# Substitutions in a nanobody against a Thermocrinis SCP2 domain-containing protein

The starting design was a 116-residue nanobody modelled against an SCP2 domain-containing protein from Thermocrinis.

Target sequence: MLKATSEDIKIELRALAHKLEEGHREKLTKISPPILVAIELPHSFEKVLFLVGEGKIKEVHQEDISDSKIYLGYREFKRLLEKPQRILQYIASGRVRIKGDLRRVLSSLEVLSE

Starting nanobody: QVQLQESGGGLVQAGGSLRLSCVASGRVSSIFLMVWFRQAPGKERKFVAAIFGSRINYAESVKGRFTISRDNAKNTVHLQMNSLKPEDTAVYYCHSITNNGEDEYWGKGTQVTVSS

Predicted structure:
Amino acid sequence: MLKATSEDIKIELRALAHKLEEGHREKLTKISPPILVAIELPHSFEKVLFLVGEGKIKEVHQEDISDSKIYLGYREFKRLLEKPQRILQYIASGRVRIKGDLRRVLSSLEVLSE
Amino acid sequence: QVQLQESGGGLVQAGGSLRLSCVASGRVSSIFLMVWFRQAPGKERKFVAAIFGSRINYAESVKGRFTISRDNAKNTVHLQMNSLKPEDTAVYYCHSITNNGEDEYWGKGTQVTVSS
Repeated sequence: MLKATSEDIKIELRALAHKLEEGHREKLTKISPPILVAIELPHSFEKVLFLVGEGKIKEVHQEDISDSKIYLGYREFKRLLEKPQRILQYIASGRVRIKGDLRRVLSSLEVLSE
Repeated sequence: QVQLQESGGGLVQAGGSLRLSCVASGRVSSIFLMVWFRQAPGKERKFVAAIFGSRINYAESVKGRFTISRDNAKNTVHLQMNSLKPEDTAVYYCHSITNNGEDEYWGKGTQVTVSS
């Protein structure tokens, strides 16, 4: 099985963002101000950036749009979708990095995980 | 601006127990996530347990045997280690990450040696 290309991964992430937005719109209104989620692509220096909150998950192209940011690789992102409780371990080990208000980022992510 | 000091290490026989403590001092109001790591000779430092408010996470290798707890009044985090095995032998480090995620602090470590 060949690895997905960077473009295939971007398409997947955009589709997932749309699905999560549709399924969690009410919960997303509780996240204010929005947080930035930066997903680092494997085998590349590229990131895909999403601004999450105020009822939306919107792809953006600049990191400085939010004071609170979470950075993780594509693989860590996929694993956290399956087991969100692993977030503390990933933060502790540097596999997930948070800048800005760590408490608010974690509380915001908890709102979305059910 | 934050100092972390571990204590409670020592030599113990397999099946025994130890209780580690990590006392935080300095600008402790900036401490947010408290973590235990361990490093065996010749190996990478590995995650053991973390605590943030009511949220707790353990490495699989220690679940059911180790318990992390926090005493906010004393700015102290504990690691109760039961049913110790020789493979738990390591230097145990206390680690903290501040709320903004930019400042990290490490203790100097405490040796735990588990004999067979």

Numbering runs sequentially along each chain, without an antibody scheme. All structures and binding effects here are predictions and may be mistaken.

The nanobody lay across a largely helical surface. Its L33, V35, F37, F47 and A50 covered target L88, Q89, I91 and A92. In CDR2, F52 packed against target L88, R103 and L106, while R55 formed a salt bridge with target E110. In CDR3, N99 hydrogen-bonded to the target stretch from D101 to R103.

## Round 1: I31W

I31W in CDR1 ranked better and became the baseline. The isoleucine had made no consistent contact, whereas tryptophan packed against target R103, displacing binder F32 from that role. A broad aromatic face plausibly suited the arginine.

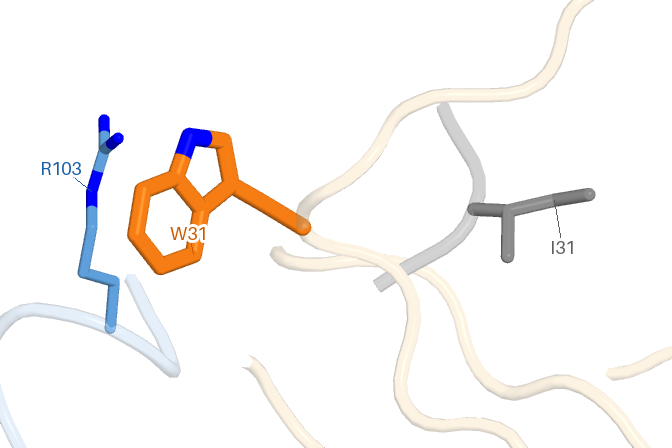
I31W beside target R103, with the old side chain gray, the new one orange and the target blue. These views use one predicted model apiece and draw its polar contacts as dashes; the text counts only contacts that most of the models share.

## Round 2: V35I and A50V

V35I in CDR1 with A50V in CDR2 was predicted to be deleterious. Both kept their target partners, A92 and L88 respectively, and V50 also reached A92. However, binder F37 lost target A92 and binder F52 lost target L88, suggesting that the extra bulk disturbed a close fit.

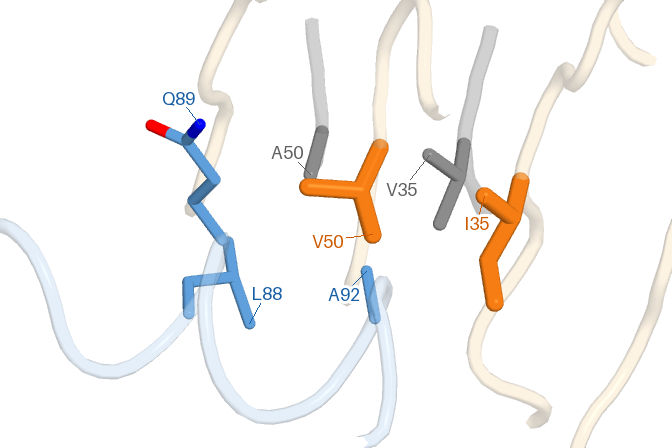
V35I and A50V near target L88, Q89 and A92.

## Round 3: F52Y and N57I

Combining F52Y and N57I in CDR2 ranked far worse. Y52 held target L88 and L106 but lost L102 and R103. I57 traded hydrogen bonds to the backbone of target Q85 and Q89 for packing on Q89. Either change could have been responsible.

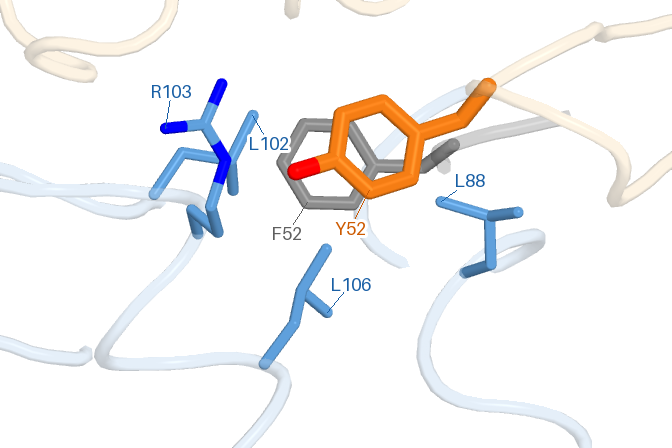
F52Y among target L88, L102, R103 and L106.

## Round 4: F52Y and R55W

For F52Y with R55W, the predicted effect was strongly negative. Y52 kept the phenylalanine's partners, and W55 replaced the salt bridge with packing on target I87, L106, L109 and E110. The contacts did not explain so large a drop, though tyrosine was common to this round and the previous one.

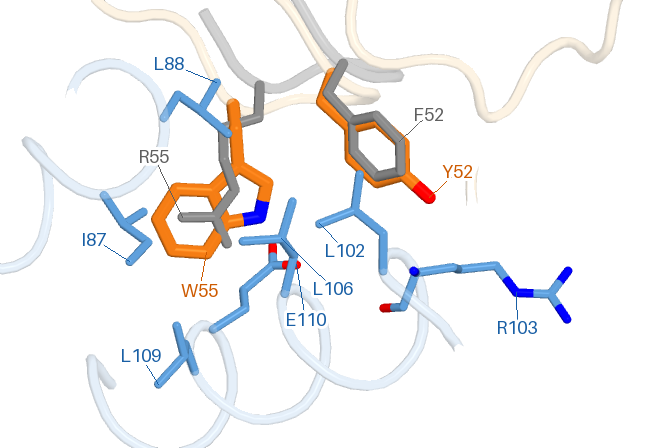
F52Y and R55W with target I87, L88, R103, L106, L109 and E110.

## Round 5: R55Y and I97W

R55Y together with I97W in CDR3 ranked far worse. The baseline's links to target E110 and I91 had no counterpart to examine, because the variant could not be placed reliably.

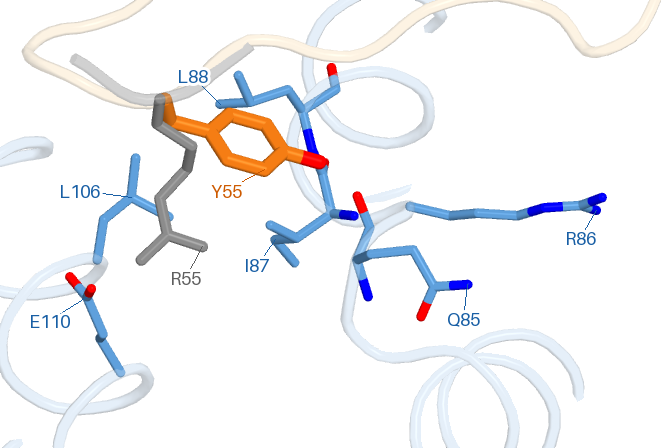
R55Y overlaid on the baseline pose near target L88, L106 and E110.

## Round 6: R55L and G101F

R55L with G101F in CDR3 was predicted to be neutral, so the baseline stayed. L55 gave up the salt bridge to pack on target L88, L109 and E110, and binder S54 gained hydrogen bonds to E110. F101 packed on target I98 and L102, while binder F52 lost L102 and R103. Gains and losses may have cancelled.

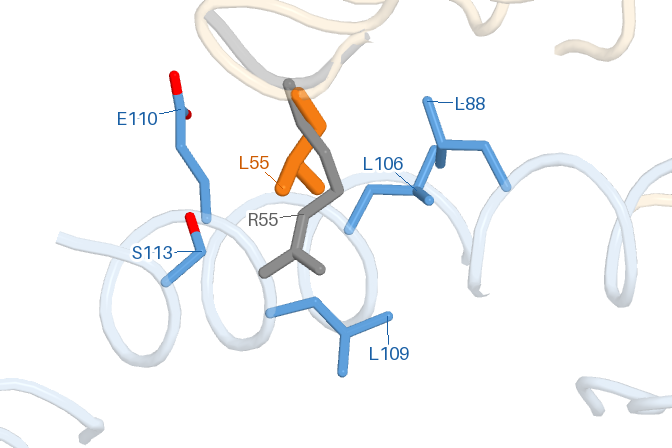
R55L near target L88, L109 and E110.

## Round 7: L33Y and F52I

The predicted effect of L33Y in CDR1 plus F52I was strongly negative. No dependable pose emerged. Both original side chains had rested on target L88, so reshaping them together may have spoiled the hydrophobic centre.

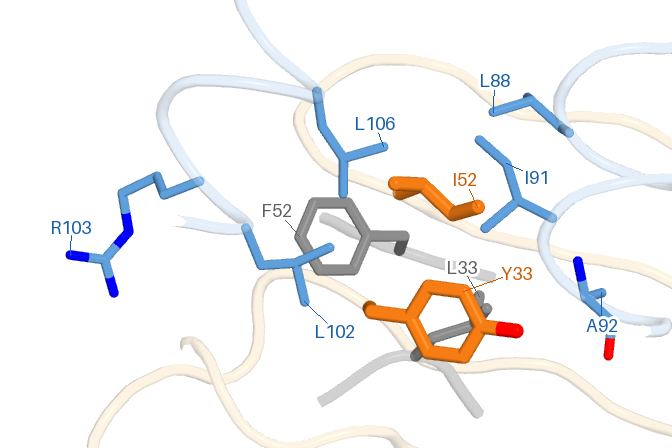
L33Y and F52I around target L88, I91 and L106.

## Round 8: W31E and I97Y

W31E paired with I97Y ranked far worse. Glutamate only grazed target R103, where tryptophan had packed, and formed no salt bridge. Tyrosine likewise made little contact with target I91, the isoleucine's partner. Both losses probably contributed.

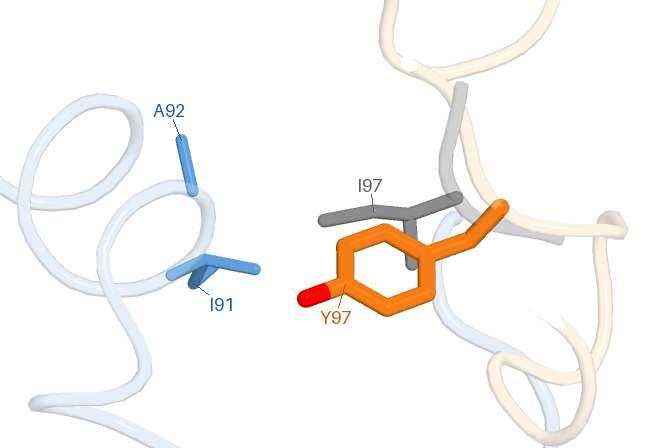
I97Y beside target I91 and A92.

## Round 9: W31D and T98G

W31D with T98G in CDR3 was predicted to be beneficial, and both were carried forward. Aspartate replaced aromatic packing on target R103 with a salt bridge. Position 98 scarcely met target L102 before or after. The charge pairing was an attractive explanation, but glycine could also have helped by relaxing the loop.

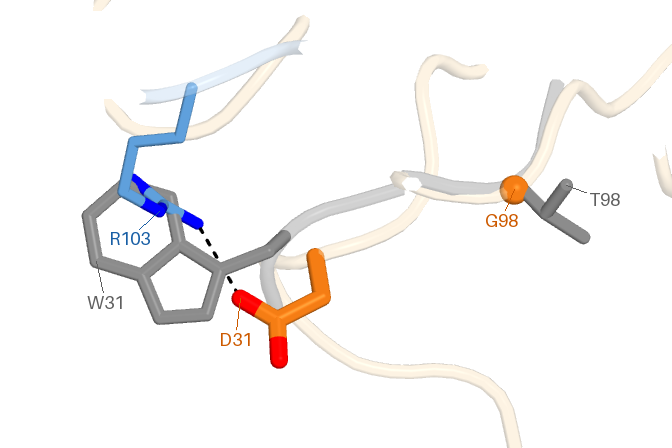
W31D and T98G with target R103.

## Round 10: R55Q and N99D

R55Q and N99D together ranked far worse. Q55 packed on target L88 and E110 but lost the salt bridge and a hydrogen bond to target S107. D99 gained a salt bridge to target R103 while losing hydrogen bonds to D101 and the backbone of L102 and R103. Aspartate lacks asparagine's donor group and may also have been repelled by target D101.

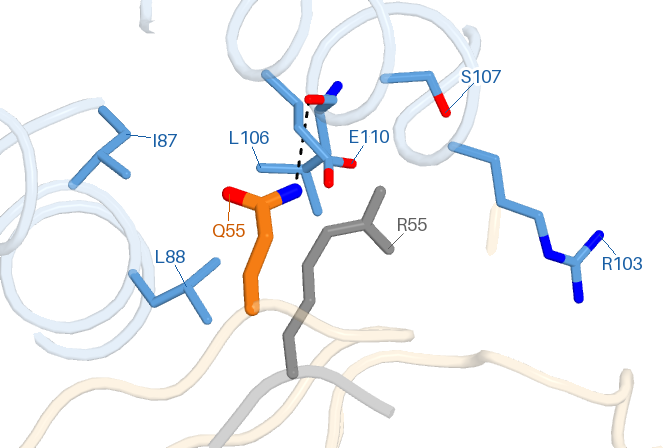
R55Q near target L88, S107 and E110.

## Round 11: F52Y

On its own, F52Y was predicted to be deleterious. Tyrosine kept the existing partners, added target L88 and hydrogen-bonded to the backbone of target R103. Yet binder L33 and N99 lost contacts with target L102. The hydroxyl may have been awkward to accommodate, consistent with both earlier variants containing it.

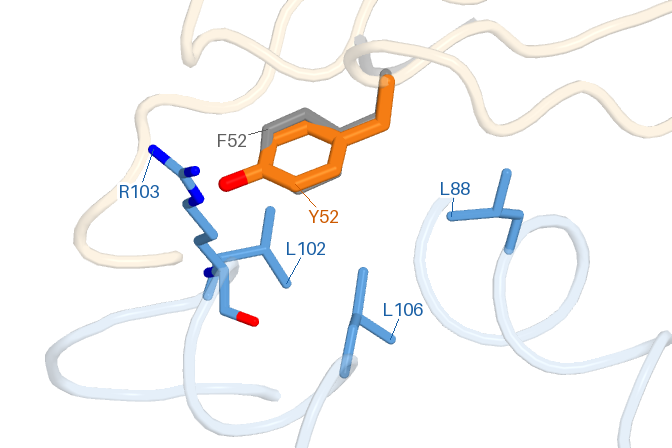
F52Y against target L88, L102, R103 and L106.

## Round 12: R55W and N57I

R55W combined with N57I ranked better, giving a new baseline. W55 surrendered the salt bridge but spread over target P84, Q85, I87, L88, L109 and E110, and removed a positive charge near target R103. I57 exchanged a hydrogen bond to the target Q85 backbone for packing on K83, Q85 and R86, retaining L88. Binder S54 hydrogen-bonded to target E110.

Broader packing probably outweighed the lost polar bonds. Each substitution had fared badly alongside F52Y, which cast further suspicion on that tyrosine, although the baseline had since changed.

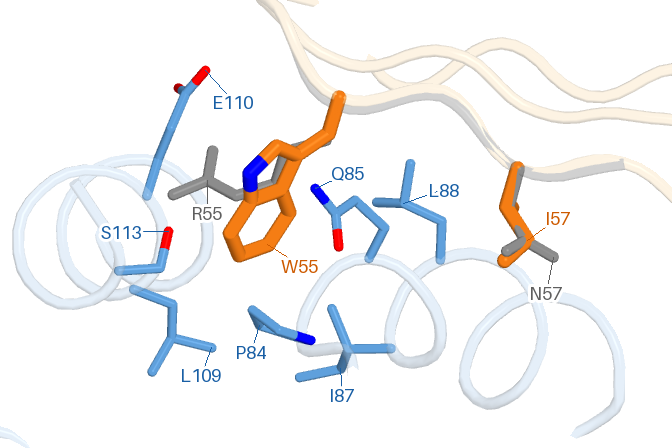
R55W and N57I with target P84, Q85, I87, L88, L109 and E110.

## Round 13: L33V and F52I

L33V plus F52I was predicted to be strongly deleterious. As in round 7, the pose was uncertain. Smaller, branched side chains may have covered target L88 and L106 poorly, but the two effects could not be separated.

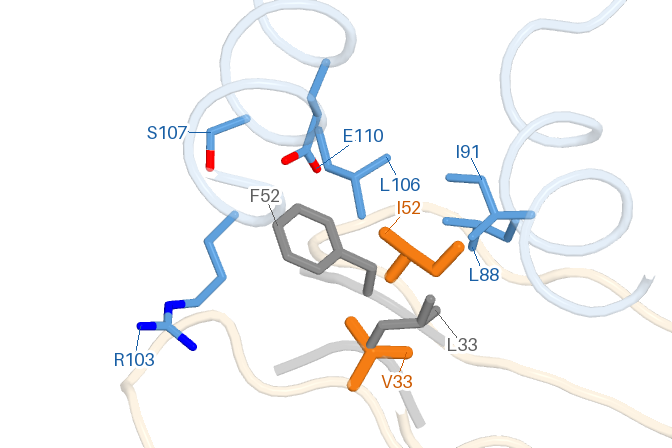
L33V and F52I overlaid on the baseline pose near target L88, R103 and L106.

## Round 14: W55S and I57D

W55S with I57D had a negative predicted effect. The small polar replacements only brushed the target surface around L88 that tryptophan and isoleucine had covered, and binder S54 lost a hydrogen bond to target E110. This supported a role for nonpolar bulk here.

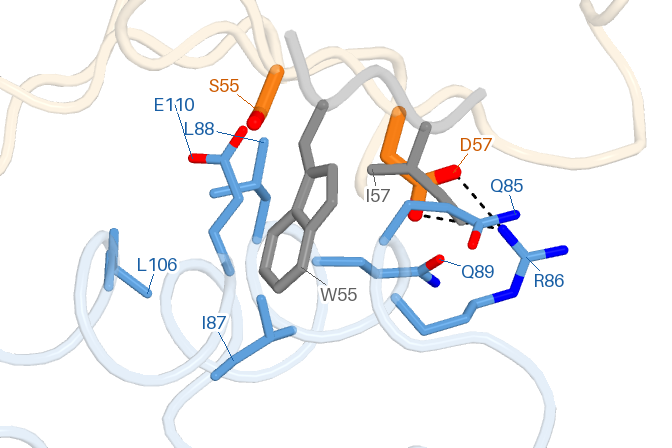
W55S and I57D near target Q85, R86, L88 and E110.

## Round 15: I57Y and N99Y

I57Y alongside N99Y ranked worse. Y57 swapped target L88 for Q89 and added a hydrogen bond to target R86. Y99 kept only the main-chain hydrogen bond to target L102. Losing the asparagine's network seemed the likelier cost, though it was not isolated.

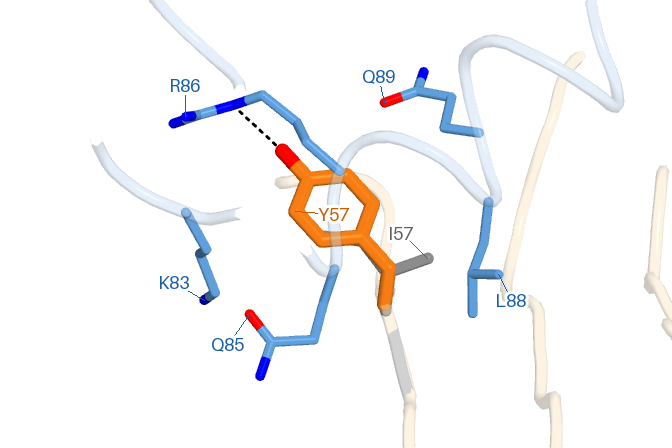
I57Y against target K83, Q85, R86 and Q89.

## Round 16: S29Y and S54D

S29Y in CDR1 with S54D in CDR2 was predicted to be strongly deleterious. Y29 reached target R103 from a previously uninvolved position. D54 lost the serine's hydrogen bonds to target E110, perhaps through charge repulsion, and binder W55 came away from target P84 and Q85.

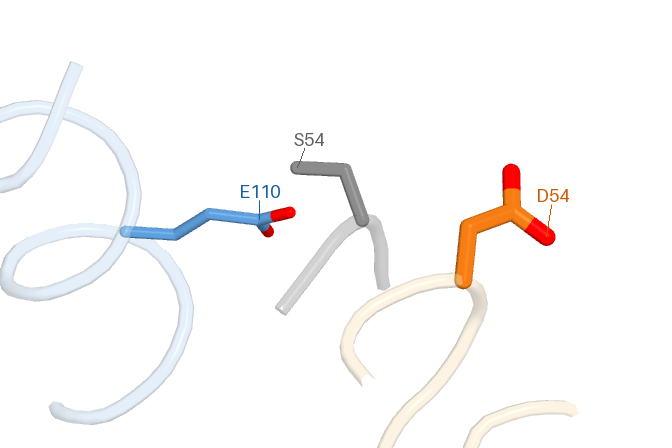
S54D and target E110.

## Round 17: S54G

S54G alone ranked far worse. Both the side-chain and backbone hydrogen bonds to target E110 disappeared. Since glycine brings no charge, this suggested that serine's hydroxyl mattered in itself, possibly by also steadying the loop.

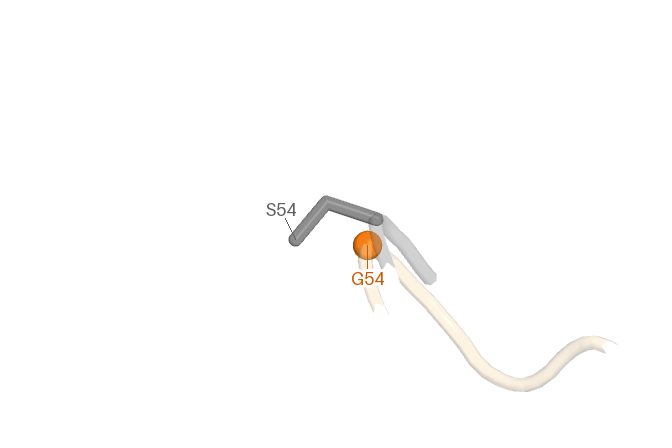
S54G, with no target residue near enough to be drawn.

## Round 18: N99R

The predicted effect of N99R was strongly negative. Arginine retained just the main-chain hydrogen bond to target L102, with no salt bridge to target D101. As with aspartate and tyrosine, the replacement apparently could not reproduce the short amide's hydrogen bonds.

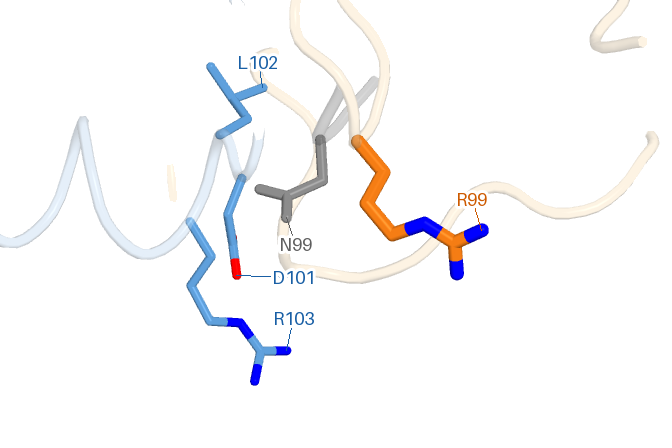
N99R beside target D101, L102 and R103.

## What this target wants from a binder

The best design came from round 12 and carried I31D, R55W, N57I and T98G relative to the start. It ranked far better than the starting nanobody, with a confidently predicted interface.

Final nanobody: QVQLQESGGGLVQAGGSLRLSCVASGRVSSDFLMVWFRQAPGKERKFVAAIFGSWIIYAESVKGRFTISRDNAKNTVHLQMNSLKPEDTAVYYCHSIGNNGEDEYWGKGTQVTVSS

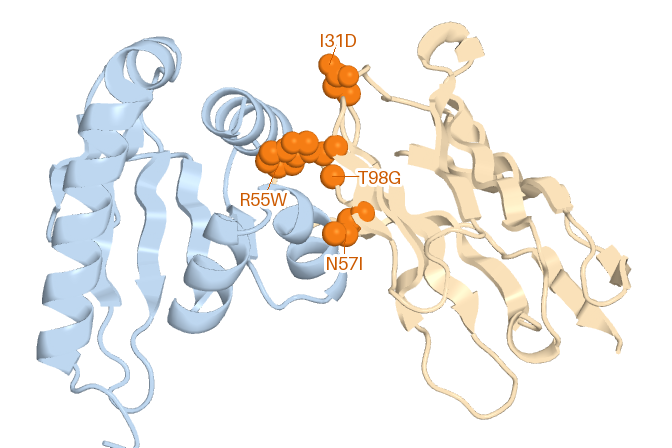
The final complex, with the target pale blue, the nanobody pale orange and the changed side chains as orange spheres.

The predictions favored a close-fitting nonpolar centre, with binder L33, V35, A50 and F52 over target L88, A92 and L106, flanked by binder F37, F47 and I97. Tryptophan at binder position 55 and isoleucine at 57, adopted together, extended the cover across target K83 to L88 and onto L109.

The clearest polar preferences were binder S54 for target E110 and binder N99 for target D101 and the adjoining backbone. Aspartate at 31, paired with glycine at 98, was also favored, although its salt bridge to target R103 was not evident in the final model.

The predictions argued against replacing binder F52, S54 or N99, even with close relatives. In paired substitutions, they also disfavored extra bulk at 35 and 50, aromatics at 97, and small polar residues at 55 and 57.